# Replacements in a minibinder against a Nautiliaceae nucleotidyl transferase domain

The target is a polymerase nucleotidyl transferase domain-containing protein from Nautiliaceae.

Target sequence: MSIKDEVLRYIKENKNRFEKEYGIKKIYLFGSVARGEDNENSDIDLMVEFDTDKNITIFELMMFEEEMKNKFGRKVDVATKDMLKPIVYNYVQKDLLNVK

Starting minibinder: SNYFENQVRKYTMALVYLVENGRKQKRIDFLRKELEDELKEIEPEDKPVIEELLKILDEIEALAQ

Structure prediction before any mutation:
Amino acid sequence: MSIKDEVLRYIKENKNRFEKEYGIKKIYLFGSVARGEDNENSDIDLMVEFDTDKNITIFELMMFEEEMKNKFGRKVDVATKDMLKPIVYNYVQKDLLNVK
Amino acid sequence: SNYFENQVRKYTMALVYLVENGRKQKRIDFLRKELEDELKEIEPEDKPVIEELLKILDEIEALAQ
Repeated sequence: MSIKDEVLRYIKENKNRFEKEYGIKKIYLFGSVARGEDNENSDIDLMVEFDTDKNITIFELMMFEEEMKNKFGRKVDVATKDMLKPIVYNYVQKDLLNVK
Repeated sequence: SNYFENQVRKYTMALVYLVENGRKQKRIDFLRKELEDELKEIEPEDKPVIEELLKILDEIEALAQ
């Protein structure tokens, strides 16, 4: 099973818990892992959308990063849409995999 | 590079949050562990950045009751 498939499966299996614990409504995989161009040293790039009805802080994002890093044993960079430069976001749109 | 710069930005946002909103010990402990782990992996020329963030966190912790 590829790292891409493992990441998507883990997100799907934990969707409700991630919403309860971190306030995350949607998670998108992008970057080299999403494109299938990764190697053993590739970072996992995720974009998240938070539940706007909750008082979510930078700490929830960092704790989610830590969980994913521990699960997959490699660097994980979690960002919101506002943290991505507009030009990077346009490239990322082609890669986005929404785990429903 | 971009990963390290993004991590420093997130650490800085967390420090600002602690100053402005709440200095819960669990959040302080979490951030301290993250910064200390970063020091282990970081290039020597960048260590002063993380060390300064740790110093700021110590000051924040001292103000917390």

All structures and effects of sequence changes described here are computed predictions, not measurements.

## Round 1: Arg27Lys and Glu45Lys

Arg27Lys with Glu45Lys is predicted to improve binding, and both carry forward into the parent sequence. On the binder's second helix, Lys27 lies against target Phe59, as arginine does. Position 45, on the third helix, makes no lasting target contact either way, so the contacts leave the gain unexplained.

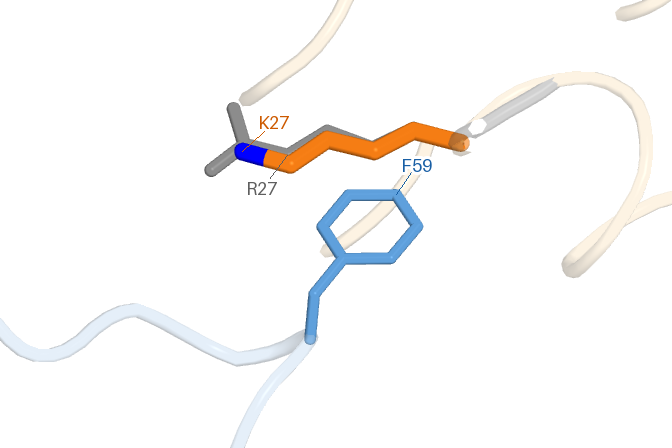
Arg27Lys beside target Phe59, with the old binder laid onto the new pose, the old side chain gray, the new one orange and the target blue. The close-ups each come from a single predicted structure, whose polar contacts are dashed; the text counts only contacts that most of the models share.

## Round 2: Tyr17His, Glu20Pro and Phe30Met

With Tyr17His, Glu20Pro and Phe30Met, predicted affinity is far lower, and no reliable complex emerges. In the parent sequence, Tyr17 touches target Thr57 and Phe59, while Phe30 covers target Phe59, Met62, Met63 and Glu66. Losing these rings could weaken packing, and proline could disrupt the first helix despite position 20 having no stable target contact.

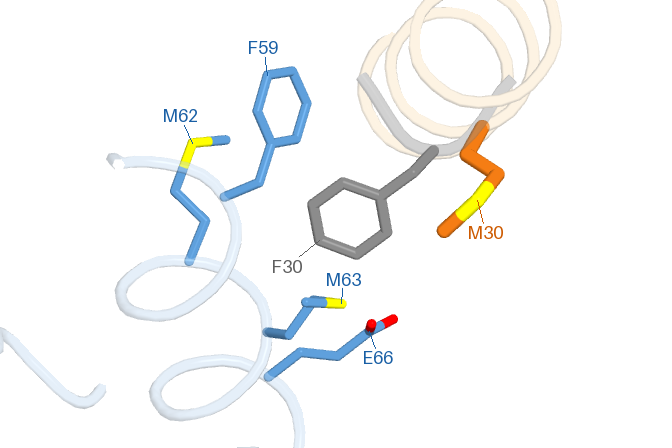
Phe30Met overlaid on the earlier pose, with target Phe59, Met62, Met63 and Glu66.

## Round 3: Arg9Val, Lys10Leu and Met13Asn

Arg9Val, Lys10Leu and Met13Asn together are predicted to be strongly deleterious, leaving the binding mode uncertain. The parent's Lys10 forms salt bridges with target Glu65 and Asp77 and a hydrogen bond to the target's Val78 backbone, none of which leucine can supply. Asparagine also puts a polar group where Met13 meets target Ile58. Arg9 has no persistent contact here, making its replacement a less likely cause.

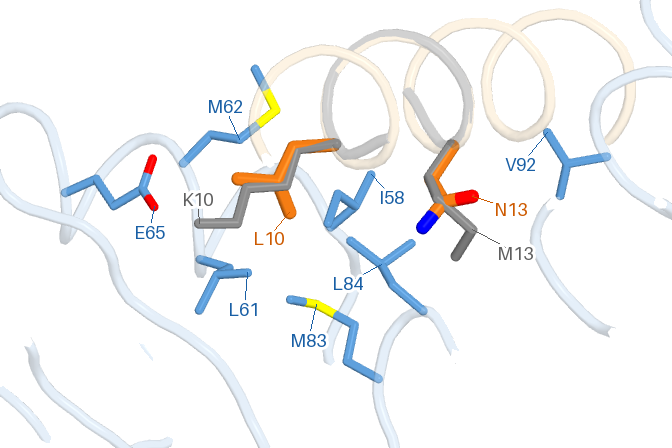
Lys10Leu and Met13Asn overlaid on the earlier pose, near target Ile58, Leu61, Glu65 and Met83.

## Round 4: Met13Leu and Ala14Ser

The Met13Leu and Ala14Ser variant scores far below the parent sequence and cannot be placed confidently on the target. The original first-helix residues touch target Ile58 and Phe59, respectively. Branched leucine may fit less well than flexible methionine, or serine's hydroxyl may be unwelcome on this nonpolar surface.

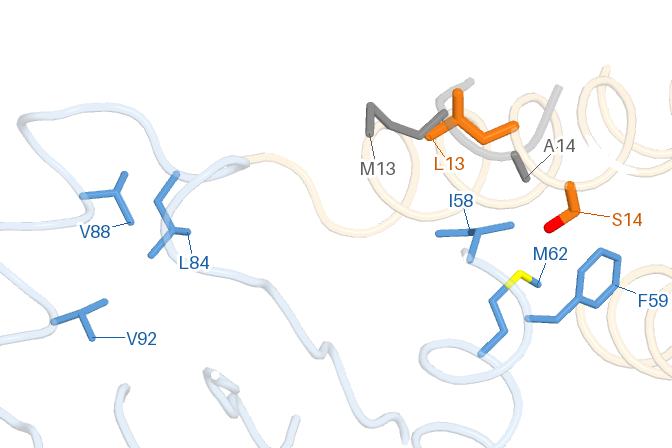
Met13Leu and Ala14Ser near target Ile58, Phe59 and Met62.

## Round 5: Asn6Ser and Leu35Ile

Asn6Ser with Leu35Ile is predicted to be strongly beneficial, and both enter the parent sequence. Ser6, on the first helix, keeps asparagine's hydrogen bond to Asp77 on a target strand. Neither residue at position 35 holds a target contact, but neighboring Glu34 now reaches target Met62. A shorter hydrogen-bond donor or altered packing of the second helix may let the binder sit better.

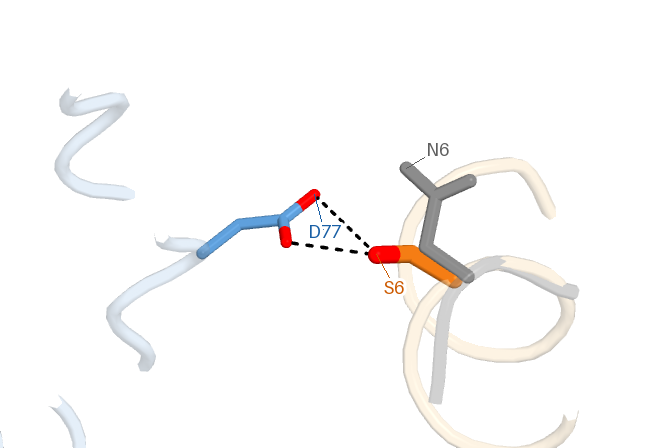
Asn6Ser beside target Asp77.

## Round 6: Met13Val and Lys27Tyr

Met13Val and Lys27Tyr are predicted to impair binding severely. Val13 still touches target Ile58, and Tyr27 keeps target Phe59 while adding packing on Met63 and a hydrogen bond to Glu60. Binder Leu31 also reaches Phe59. However, binder Tyr3 and Ser6 lose target Asp77, and Lys10 loses target Ile58, suggesting that the second helix gains contacts at the expense of the first.

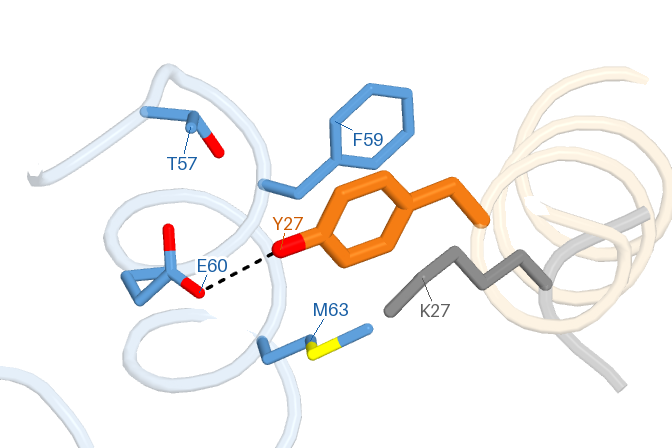
Lys27Tyr with target Thr57, Phe59, Glu60 and Met63.

## Round 7: Arg9Trp, Tyr17Thr and Lys27Trp

Predicted affinity is much lower with Arg9Trp, Tyr17Thr and Lys27Trp, and the model finds no dependable arrangement. By now the parent's Arg9 touches target Met83 and hydrogen-bonds to its backbone, which tryptophan may not reproduce. Threonine probably cannot span target Thr57 and Phe59 as Tyr17 does, and Trp27 may crowd Phe59.

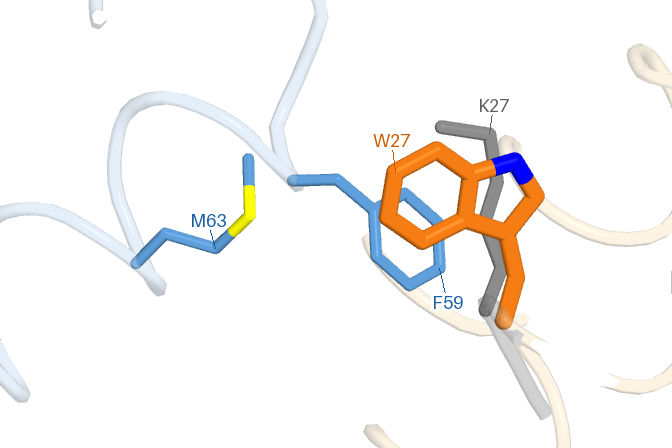
Lys27Trp overlaid on the earlier pose, with target Phe59 and Met63.

## Round 8: Gln7Leu and Glu34Met

Gln7Leu with Glu34Met is predicted to be roughly neutral, so the parent sequence stays. Leu7 gives up a hydrogen bond to target Glu65. Met34 keeps target Met62 and packs against target Glu66, removing a close pairing of negative charges. The loss and gain may cancel, or both may be small.

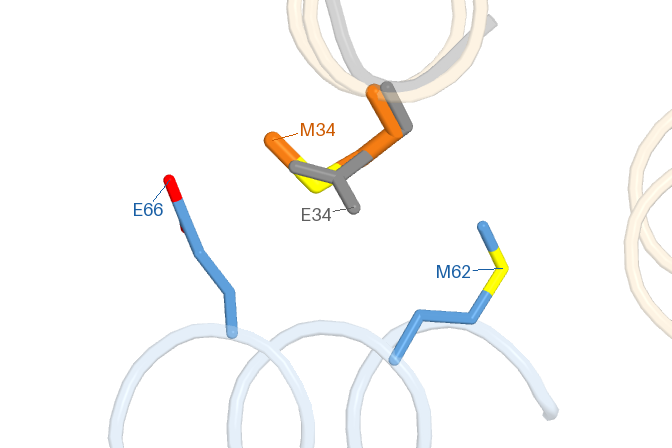
Glu34Met with target Met62 and Glu66.

## Round 9: Tyr3Met and Glu34Lys

Tyr3Met and Glu34Lys leave predicted affinity essentially unchanged and are not kept. Met3 retains tyrosine's contacts with target Lys75 and Asp77 and adds Asp43, so a ring seems dispensable. Lys34 turns repulsion into salt bridges with target Glu65 and Glu66, but binder Lys33 loses its own bridge to Glu66. Target Met62 also trades binder Tyr11 for Ala14. These exchanges may offset one another.

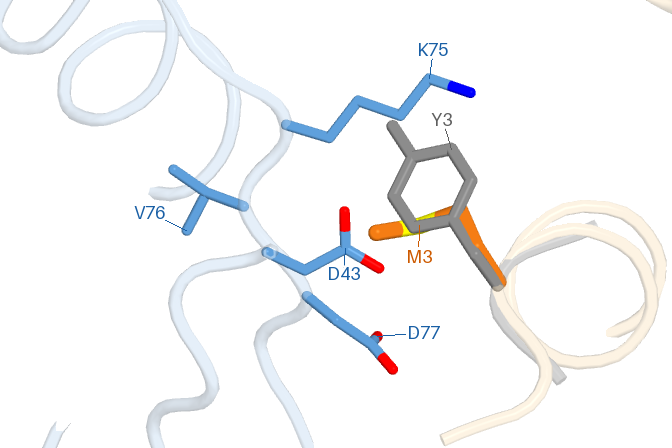
Tyr3Met with target Asp43, Lys75, Val76 and Asp77.

## Round 10: Ser6Asn, Met13Lys and Glu34Gln

The combination of Ser6Asn, Met13Lys and Glu34Gln scores far below the parent sequence. Asn6 still hydrogen-bonds to target Asp77, and Gln34 gains a hydrogen bond to target Glu66 but leaves Met62. Lys13 keeps touching target Ile58, bringing a charge near a hydrophobic side chain. That charge, or undoing the serine from round 5, could explain the drop.

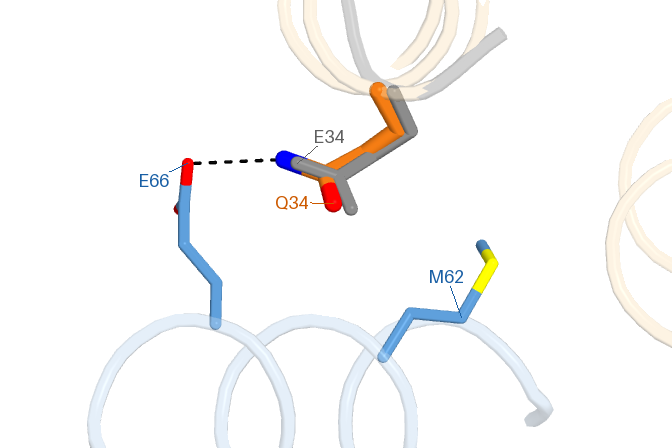
Glu34Gln with target Met62 and Glu66.

## Round 11: Ala14Met, Lys24Glu and Glu34Leu

Ala14Met, Lys24Glu and Glu34Leu are predicted to be beneficial, and all three join the parent sequence. Where alanine touches only target Phe59, Met14 reaches Ile58, Phe59 and Met62. Leu34 stays on Met62 without repelling target Glu66, while Glu24, in a loop, has no lasting target contact. Binder Lys10 loses packing on target Leu61 and Glu65 but retains its salt bridges. Fuller hydrophobic coverage plausibly helps, although no replacement is tested alone.

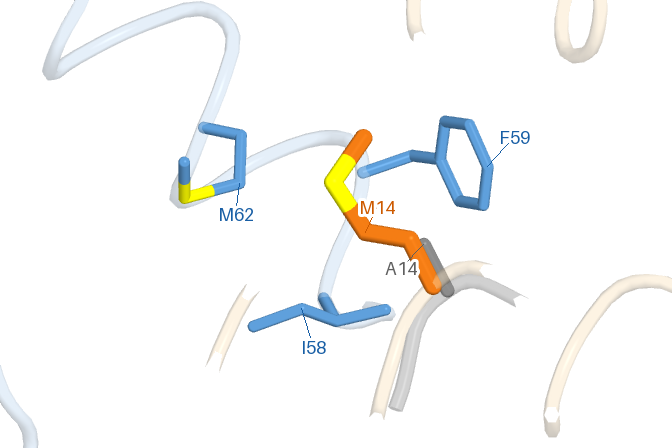
Ala14Met with target Ile58, Phe59 and Met62.

## Round 12: Lys10Arg and Met13Phe

Lys10Arg with Met13Phe is predicted to impair binding greatly. The binder shifts, and although Arg10 keeps target Met62 and the Glu65 salt bridge, it loses Ile58, Asp77 and the Val78 backbone. Phe13 retains target Ile58 but not Met83. Binder Tyr3 and Ser6 also lose Asp77. Positive charge alone seems insufficient at position 10, though the bulky Phe13 could equally drive the shift.

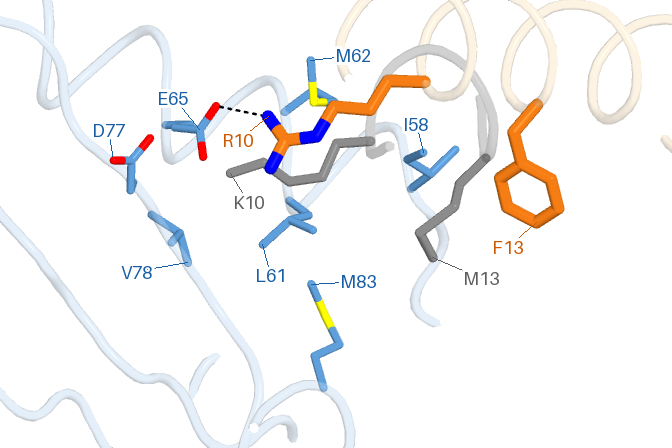
Lys10Arg and Met13Phe with target Ile58, Glu65, Asp77, Val78 and Met83.

## Round 13: Lys10Val, Leu18Ala and Phe30Met

With Lys10Val, Leu18Ala and Phe30Met, predicted affinity is far lower, and no convincing bound structure results. Valine cannot make Lys10's salt bridges or its hydrogen bond to the target backbone. The other replacements remove the leucine and aromatic ring that lie against target Phe59, so polar anchoring and hydrophobic packing probably suffer together.

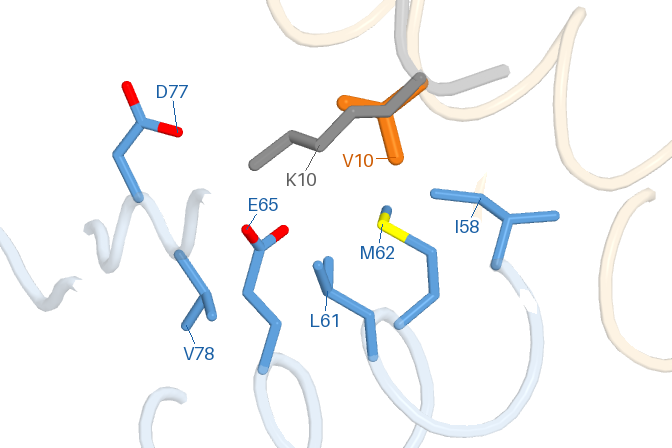
Lys10Val overlaid on the earlier pose, with target Ile58, Glu65, Asp77 and Val78.

## Round 14: Ser1His and Gln7Pro

Ser1His and Gln7Pro are predicted to be highly deleterious. His1 loses serine's glancing contact with target Asp43, and Pro7 loses the hydrogen bond to target Glu65. The binder moves, taking Tyr3 from target Asp43, Lys75 and Asp77 to target Phe30, Arg35 and Val92. Since round 8 tolerates losing the same hydrogen bond, distortion of the helix by proline is the likelier cause.

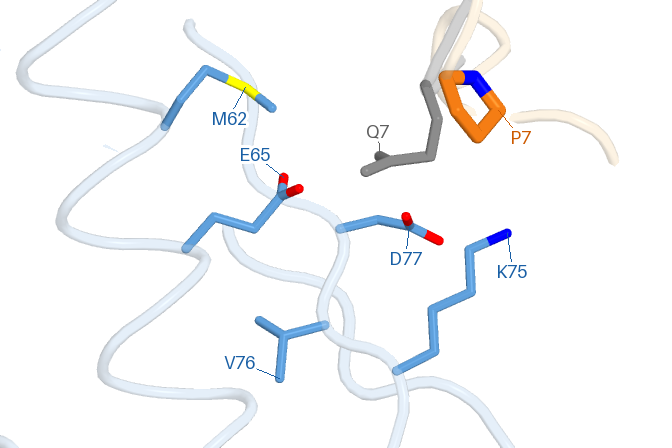
Gln7Pro near target Met62, Glu65 and Asp77.

## Round 15: Tyr3Asn and Gln7Lys

Tyr3Asn with Gln7Lys scores far below the parent sequence. Asn3 only grazes target Asp43, Lys75 and Asp77, and Lys7 forms no lasting contact with target Glu65 despite their opposite charges. Binder Lys10 and Tyr11 lose target Ile58 and Met62, respectively. Given the tolerance of methionine in round 9, position 3 may need more bulk than asparagine offers.

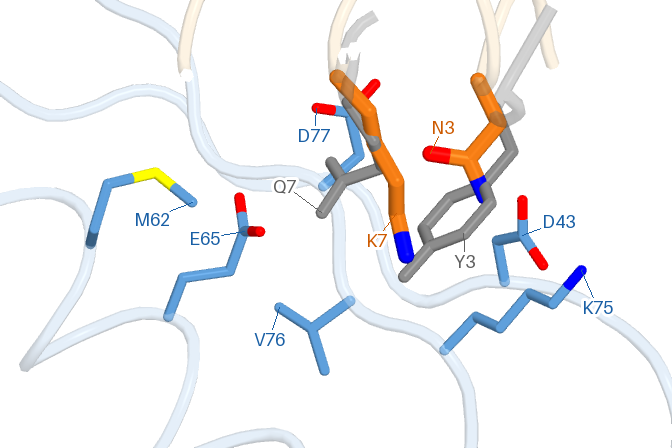
Tyr3Asn and Gln7Lys with target Asp43, Glu65, Lys75 and Asp77.

## Round 16: Tyr11Ile and Leu34Tyr

Tyr11Ile and Leu34Tyr are predicted to impair binding substantially. Ile11 no longer reaches target Met62. Tyr34 keeps Met62, adds target Glu66 and hydrogen-bonds to target Glu65, while binder Gln7 loses its bond to Glu65. Along the first helix, Lys10 trades target Ile58 for Met83, Tyr17 gains Ile58, and Tyr3 loses target Asp43. Moving the ring between helices may unsettle the fit around Met62.

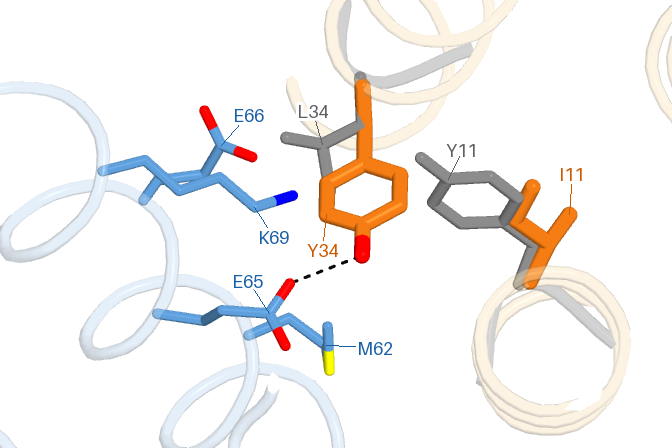
Leu34Tyr and Tyr11Ile with target Met62, Glu65, Glu66 and Lys69.

## What the target favors

The best design comes from round 11 and carries Asn6Ser, Ala14Met, Lys24Glu, Arg27Lys, Glu34Leu, Leu35Ile and Glu45Lys. It scores far above the starting design, with a confidently predicted interface.

Final sequence: SNYFESQVRKYTMMLVYLVENGREQKKIDFLRKLIEDELKEIEPKDKPVIEELLKILDEIEALAQ

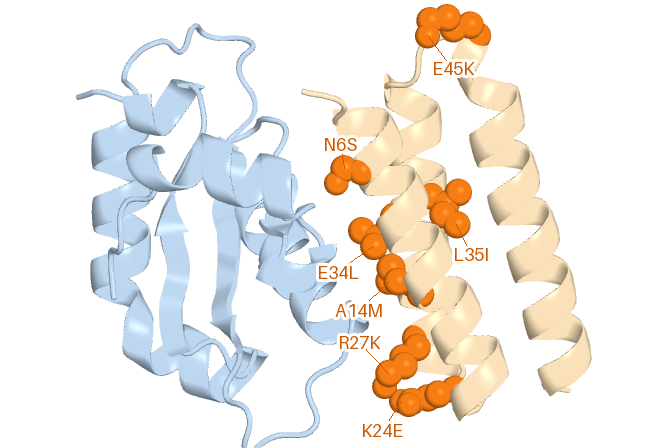
The final complex, with the target pale blue, the binder pale orange and side chains that differ from the start as orange spheres.

The predictions favor broad hydrophobic coverage of target Ile58, Phe59, Met62 and Met63. The binder supplies it with methionines at 13 and 14, aromatic rings at 11, 17 and 30, leucines at 18 and 34, and the aliphatic part of Lys27.

Beside this patch, they favor lysine at binder position 10, linking target Glu65, Asp77 and the Val78 backbone. A small donor at 6 and a large side chain at 3 also engage Asp77. Binder Arg9 bonds to the target's Met83 backbone, and Lys33 pairs with target Glu66.

The predictions argue against proline in the first helix, aromatic residues at 27 or 34, and replacing Lys10 or Met13. Every variant with such a change scores far lower, though each carries other replacements too, so individual blame remains uncertain. New contacts appear to be a poor bargain when they loosen the first helix's hold on target Ile58 and Asp77.